# Side-chain substitutions in a minibinder against a Cu(I)-responsive transcriptional regulator

The starting design is a 78-residue minibinder that rests two helices against a Cu(I)-responsive transcriptional regulator from Pseudomonadota. All structures and binding effects described here are computed, not measured.

Target sequence: MNIGQAAAQSGISAKMIRYYESIRLLDTSQRTESGYRVYHERDLHALRFIRRARDLGFSLKQIDTLMALWRDKSRASAEVKRLTNKHIVELERKATELQEMAATLKNLADHCHGDQRPDCPILDNFEYSA

Starting design: GPGGPSSPEERARLEDVAAALVVEMDDRLRKHDPNLPDDVAEAHMDAAAAVMLAMIDRGADEEALAAYMRRLLRRLLS

Co-folded model of the target and the binder:
């Protein structure tokens, strides 16, 4: 299939497919005699894999490692679990940071009258929190 | 290098920024020269992508990536 068909069937734009090829995350060395890229079912599987892993917040380096384990067919499930558990820890850390940010803003908002008074705890915090 | 991103999430965010910049560069380059051979356009994309990822490895932030792309585009579209 061509790049437009691959984009339609993967849900990844043709420009992003070319980007993934340019960084060697997607290996599509096959071309027609006219020089156009040729995509196979295995390329669609790789593109869907990349999309899902990006949606879960994995870096391209982590995705490259995960795809190598997936393609090995030996399926090193312990290594995949280890990488996933490490990633879960980082996501939980970020969630805690976001919860702390939300709590700070909520406390500032609770002490702000939300009217025309000149004092604003929210803006005062921005001035002095740096 | 030892100056890379502080977390995998920050690296992933910068990678998305780099991807958007390189894709935009390709779009503008092809509009500027509609007769540009595909292999030359691909070589520009390959080179820019490699530089962006190396900059991220060395601790570049979003502003540094954008500044590099602006300088590159001024050279390529001049």

The binder's first helix supplies most of the interface. It begins near target Glu90, presents Glu15 and Asp16 to target Arg54, and continues past target Tyr19 and Lys15. The second helix meets target Arg18, Ser22 and Ile23, and its Glu42 pairs with target Arg31 and Arg37. Each mutant is compared with the working design, the best sequence up to that point.

## R30F

Binder Arg30, in the first helix, sits close to the like charge of target Arg18. With phenylalanine here, the mutant ranks far lower. The model finds no reliable placement for it, so the contacts cannot explain why removing an apparent repulsion costs so much.

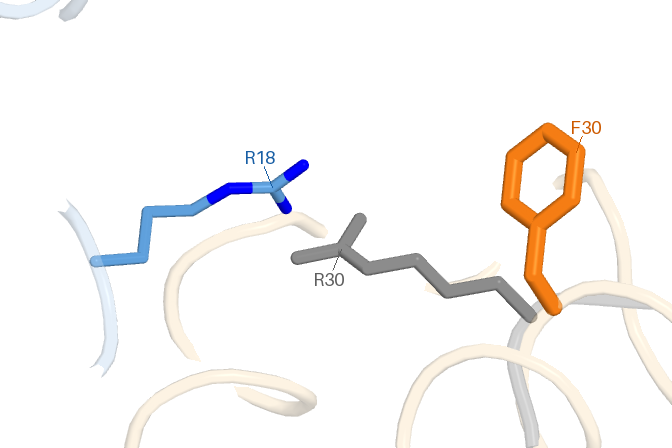
R30F overlaid on the earlier pose near target Arg18, with the old side chain gray, the new one orange and the target residue blue. Here and below, any dashes link polar atoms that lie close in one sampled model; the description keeps to bonds found in a majority of the models.

## D16N

Binder Asp16 forms a salt bridge with target Arg54. Its neutral counterpart, asparagine, is predicted to weaken binding. Asn16 hydrogen-bonds to Arg54, but the backbone hydrogen bond from binder Ala12 to that arginine disappears. The negative charge probably helps hold Arg54 in position.

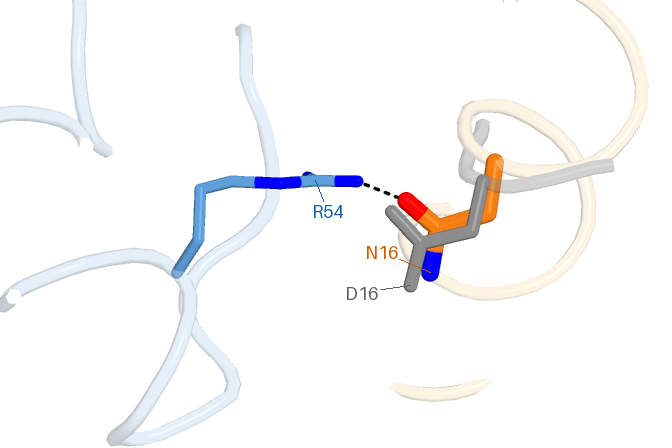
D16N beside target Arg54.

## D27W

Binder Asp27 lies against target Lys15 and pairs with its charge. The tryptophan mutant is much less likely to bind, by the model. No dependable pose emerges, which could reflect the lost salt bridge, the added bulk or both.

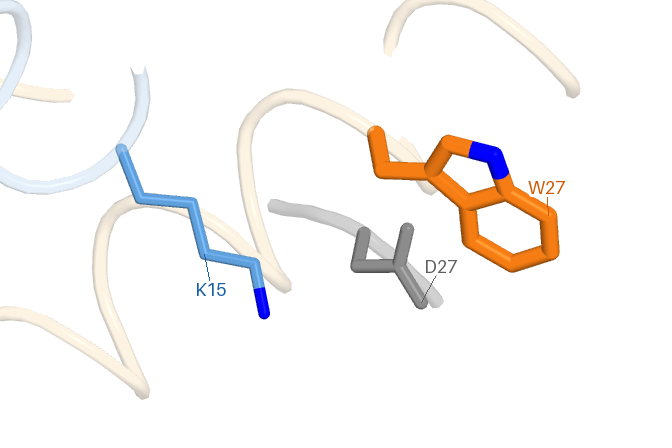
D27W beside target Lys15.

## D26A

Binder Asp26, in the first helix, has no persistent target contact in the working design. Trimming it to alanine is predicted to destabilize the complex greatly, leaving the binder's position uncertain. The contacts do not explain this, though the acid may help offset nearby positive charges such as target Arg18.

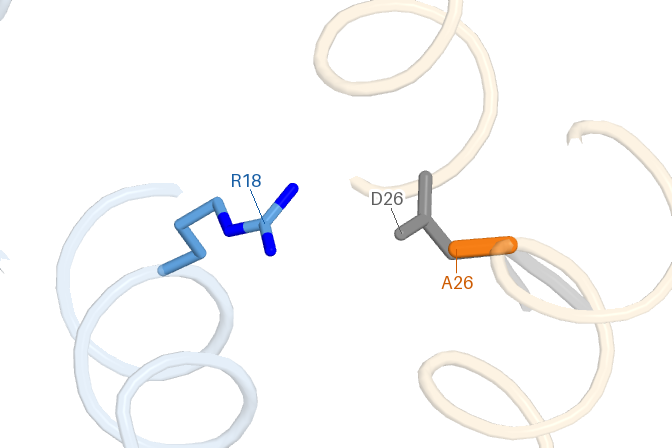
D26A overlaid on the earlier pose, with target Arg18.

## E9Y

Binder Glu9, early in the first helix, forms a salt bridge with target Arg93 but also lies near the negative charge of target Glu90. The tyrosine mutant ranks about the same and is not kept. Tyr9 rests on target Lys94, while binder Asp27 loses its packing against target Lys15. Gains and losses may roughly cancel.

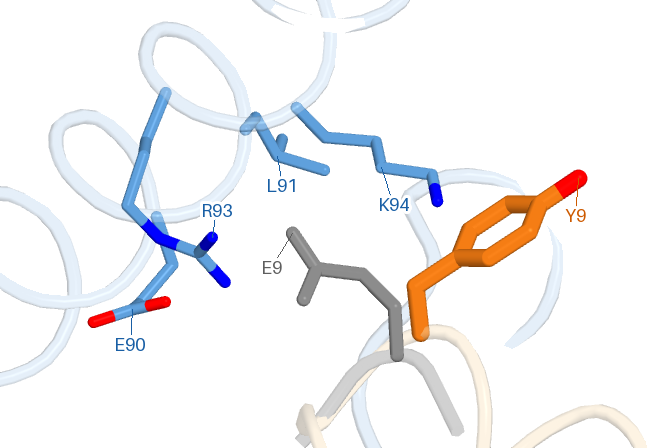
E9Y with target Glu90, Leu91, Arg93 and Lys94.

## E42D

Binder Glu42 pairs with Arg31 and Arg37 on the target's strands. Shortening it to aspartate is predicted to strengthen binding, and E42D enters the working design. Asp42 retains those salt bridges and also engages target Arg18. The shorter side chain appears to place the same charge more favorably within this arginine cluster.

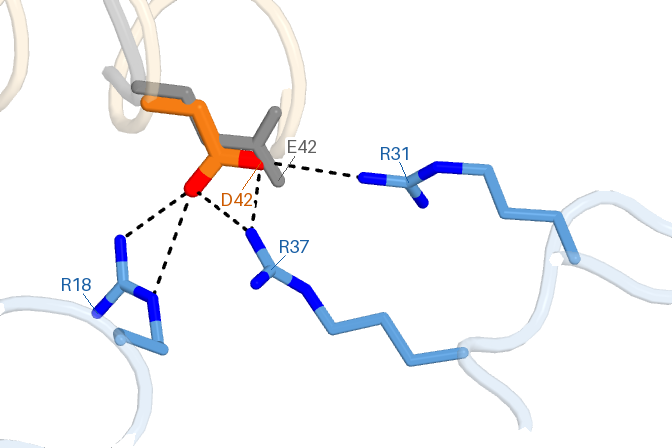
E42D among target Arg18, Arg31 and Arg37.

## E9L

In the working design, binder Glu9 now only grazes target Arg93 and Lys94. With leucine in its place, the modelled interaction gets stronger, and E9L is carried forward alongside E42D.

Leu9 nestles against target Gly57, Glu90, Leu91 and Lys94. Binder Pro8 gains contact with target Glu90, while binder Arg11 and Ala12 lose contact with target Lys61 and Ser59, respectively. Leucine probably suits the nonpolar surface offered by Leu91 and the carbon chains of its charged neighbors. Tyrosine also removes the charge but brings no gain in the starting design, so shape seems to matter.

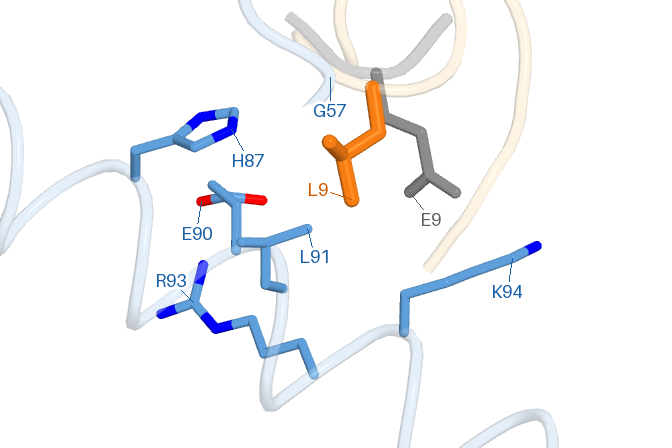
E9L with target Gly57, His87, Glu90, Leu91, Arg93 and Lys94.

## M45D

Binder Met45, in the second helix, lies across target Arg18, Tyr19 and Ser22. Substituting aspartate is predicted to weaken binding sharply. Asp45 makes no lasting target contact, and packing is also lost between binder Asp27 and target Lys15 and between binder Ala49 and target Tyr19. Despite the nearby arginine, aspartate is probably too short for this surface and costly to strip of water.

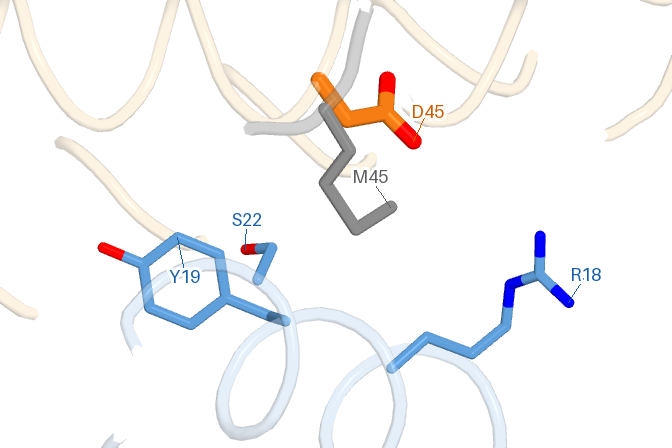
M45D with target Arg18, Tyr19 and Ser22.

## D16Y

Tyrosine replaces binder Asp16, the salt-bridge partner of target Arg54. This mutant ranks lower. The ring leans on Arg54, but the arginine loses both its hydrogen bond to the backbone of binder Ala12 and its salt bridge with binder Glu15. As with asparagine, a neutral side chain seems unable to sustain this polar network.

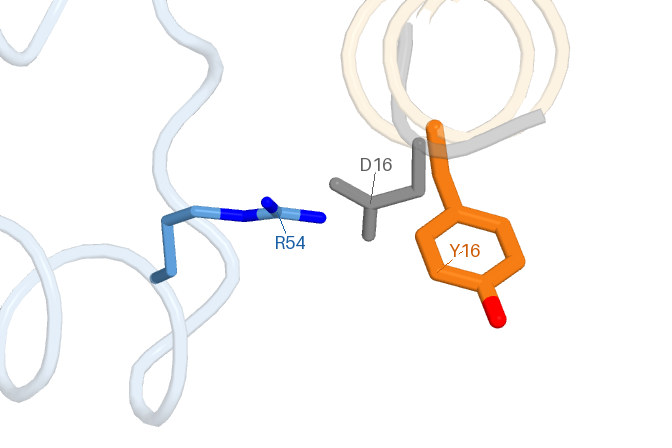
D16Y beside target Arg54.

## L53I

Binder Leu53, in the second helix, rests against target Ile23. Changing it to isoleucine leaves the modelled interaction essentially unchanged, so leucine stays. Ile53 only brushes target Tyr19, Ile23 and Leu60, which suggests that the exact fit of this hydrophobic side chain matters little.

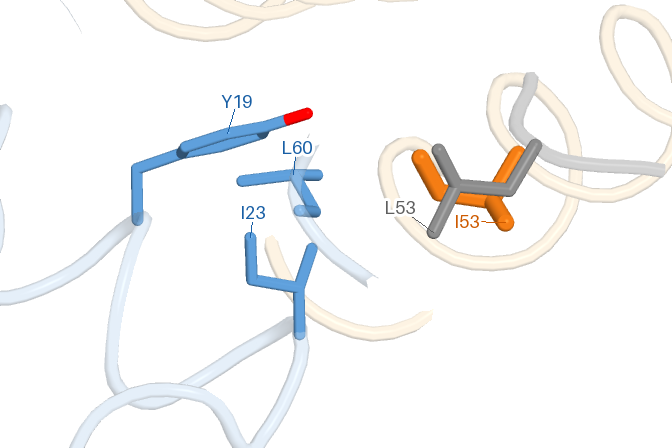
L53I with target Tyr19, Ile23 and Leu60.

## P2K

Binder Pro2 lies in the N-terminal loop and has no regular contact with the target. Lysine makes no appreciable difference to predicted binding and is not adopted. It finds no partner either, presumably because it is too far from the interface.

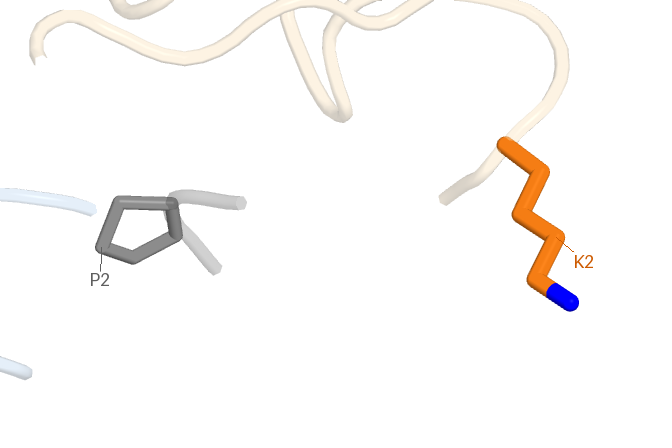
P2K with the old binder overlaid on the new pose and no target residue close enough to draw.

## V23W

Binder Val23, in the first helix, touches target Lys15. With tryptophan here, the modelled interaction gets much weaker. Trp23 contacts target Lys15, Arg18 and Tyr19 and hydrogen-bonds to the Lys15 backbone.

Its neighbors, however, lose contacts. Binder Asp26 gives up the salt bridge to target Arg18 that it makes in the current working design, and binder Asp27 and Met45 no longer pack against target Lys15 and Tyr19, respectively. The large ring probably displaces interactions worth more than those it adds.

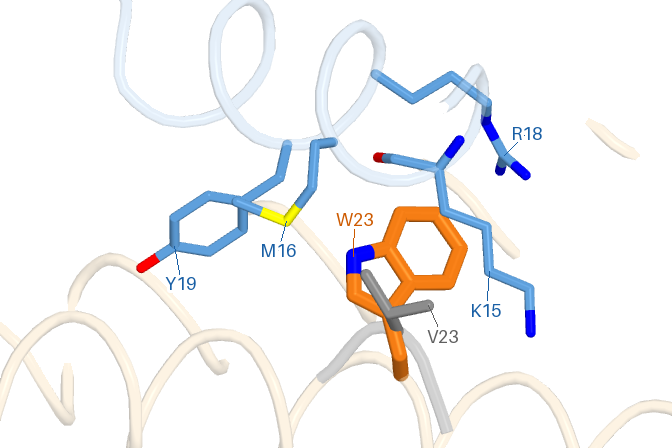
V23W with target Lys15, Met16, Arg18 and Tyr19.

## E15P

Binder Glu15 pairs with target Arg54, lies against target Ser59 and Leu60, and hydrogen-bonds to the Leu60 backbone. By the model, the proline mutant is far less likely to bind, and it has no well-defined pose. Proline cannot reproduce those polar interactions and may also distort the first helix.

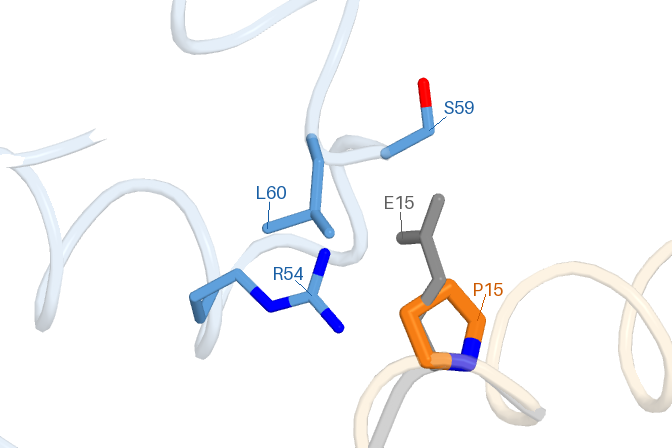
E15P overlaid on the earlier pose, with target Arg54, Ser59 and Leu60.

## A19W

Binder Ala19, midway along the first helix, sits against target Met16 and Tyr19. Tryptophan is predicted to destabilize the complex severely. The model cannot place this mutant with confidence, plausibly because a space that suits a methyl group cannot hold an indole ring.

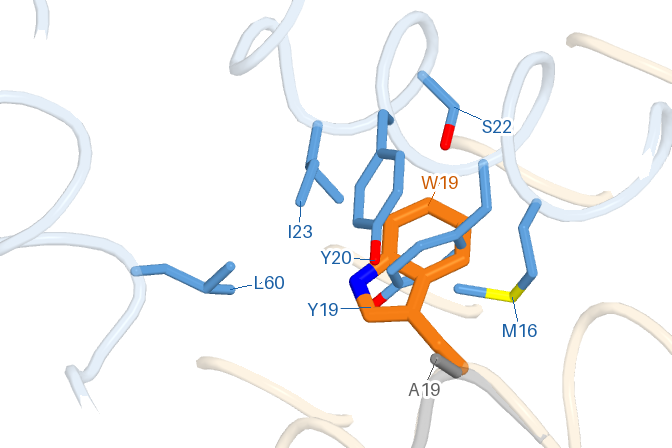
A19W overlaid on the earlier pose, with target Met16, Tyr19, Tyr20, Ser22, Ile23 and Leu60.

## M45Q

Glutamine replaces binder Met45, which contacts target Arg18, Tyr19 and Ser22. The mutant ranks about level with the working design, and methionine is retained. Gln45 still touches Ser22 and forms a hydrogen bond with Arg18. Set beside the aspartate result, this suggests that reach and neutrality matter more here than strict hydrophobicity.

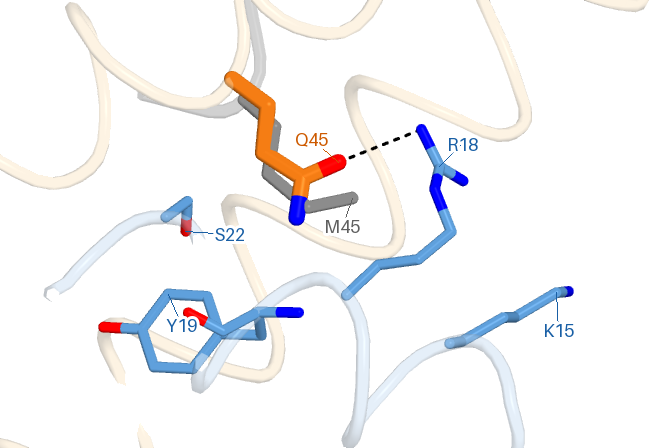
M45Q with target Lys15, Arg18, Tyr19 and Ser22.

## E15W

Tryptophan takes the place of binder Glu15, which spans target Arg54, Ser59 and Leu60. The substitution is predicted to weaken binding greatly, and no trustworthy pose results. Tryptophan is more compatible with a helix than proline, so their shared outcome points to the loss of glutamate's interactions, although bulk may contribute.

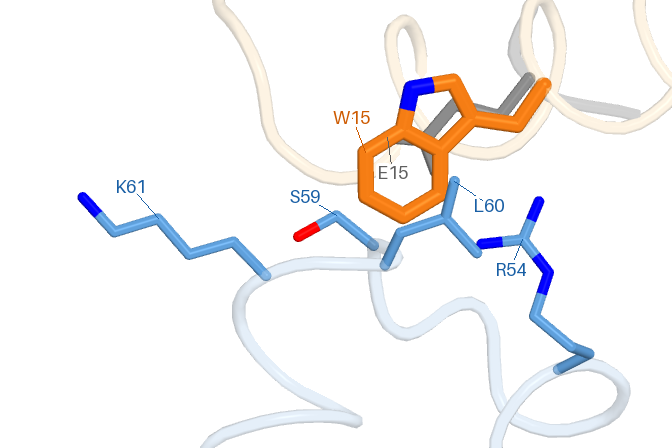
E15W overlaid on the earlier pose, with target Arg54, Ser59, Leu60 and Lys61.

## The design with E9L and E42D

The best design overall carries E9L and E42D, each of which ranks higher when added as a single step. It ranks far higher than the starting design, and its interface is predicted with confidence.

Final design: GPGGPSSPLERARLEDVAAALVVEMDDRLRKHDPNLPDDVADAHMDAAAAVMLAMIDRGADEEALAAYMRRLLRRLLS

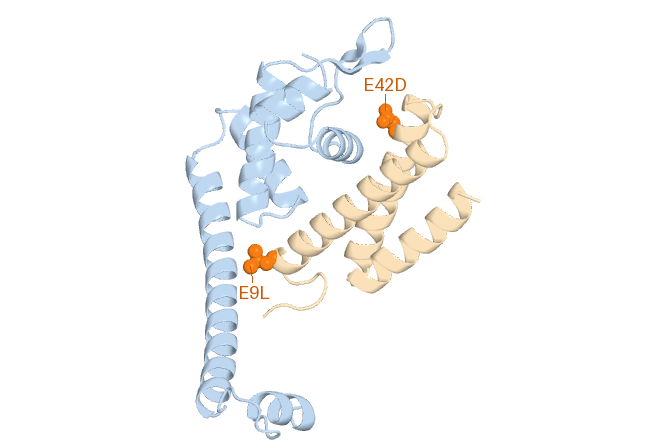
The whole final complex, with the target pale blue, the binder pale orange and the side chains changed by E9L and E42D as orange spheres.

## What this target wants from a binder

The predictions favor acidic side chains facing the target's basic residues. Binder Glu15 and Asp16 engage target Arg54, binder Asp26 and Asp27 meet target Arg18 and Lys15, and a short acid at binder position 42 sits among target Arg18, Arg31 and Arg37.

Elsewhere on the binder, they favor leucine at position 9 against the patch around target Leu91, small nonpolar residues at 19 and 23, and a long neutral side chain, methionine or glutamine, at 45. Positions 2 and 53 tolerate the substitutions tried.

The changes to avoid, by the model, are removing the acids at binder positions 15, 16, 26 or 27, crowding 19 or 23 with tryptophan, and putting aspartate at 45. Binder Arg30 is also preferred to phenylalanine, despite its like-charged neighbor on the target.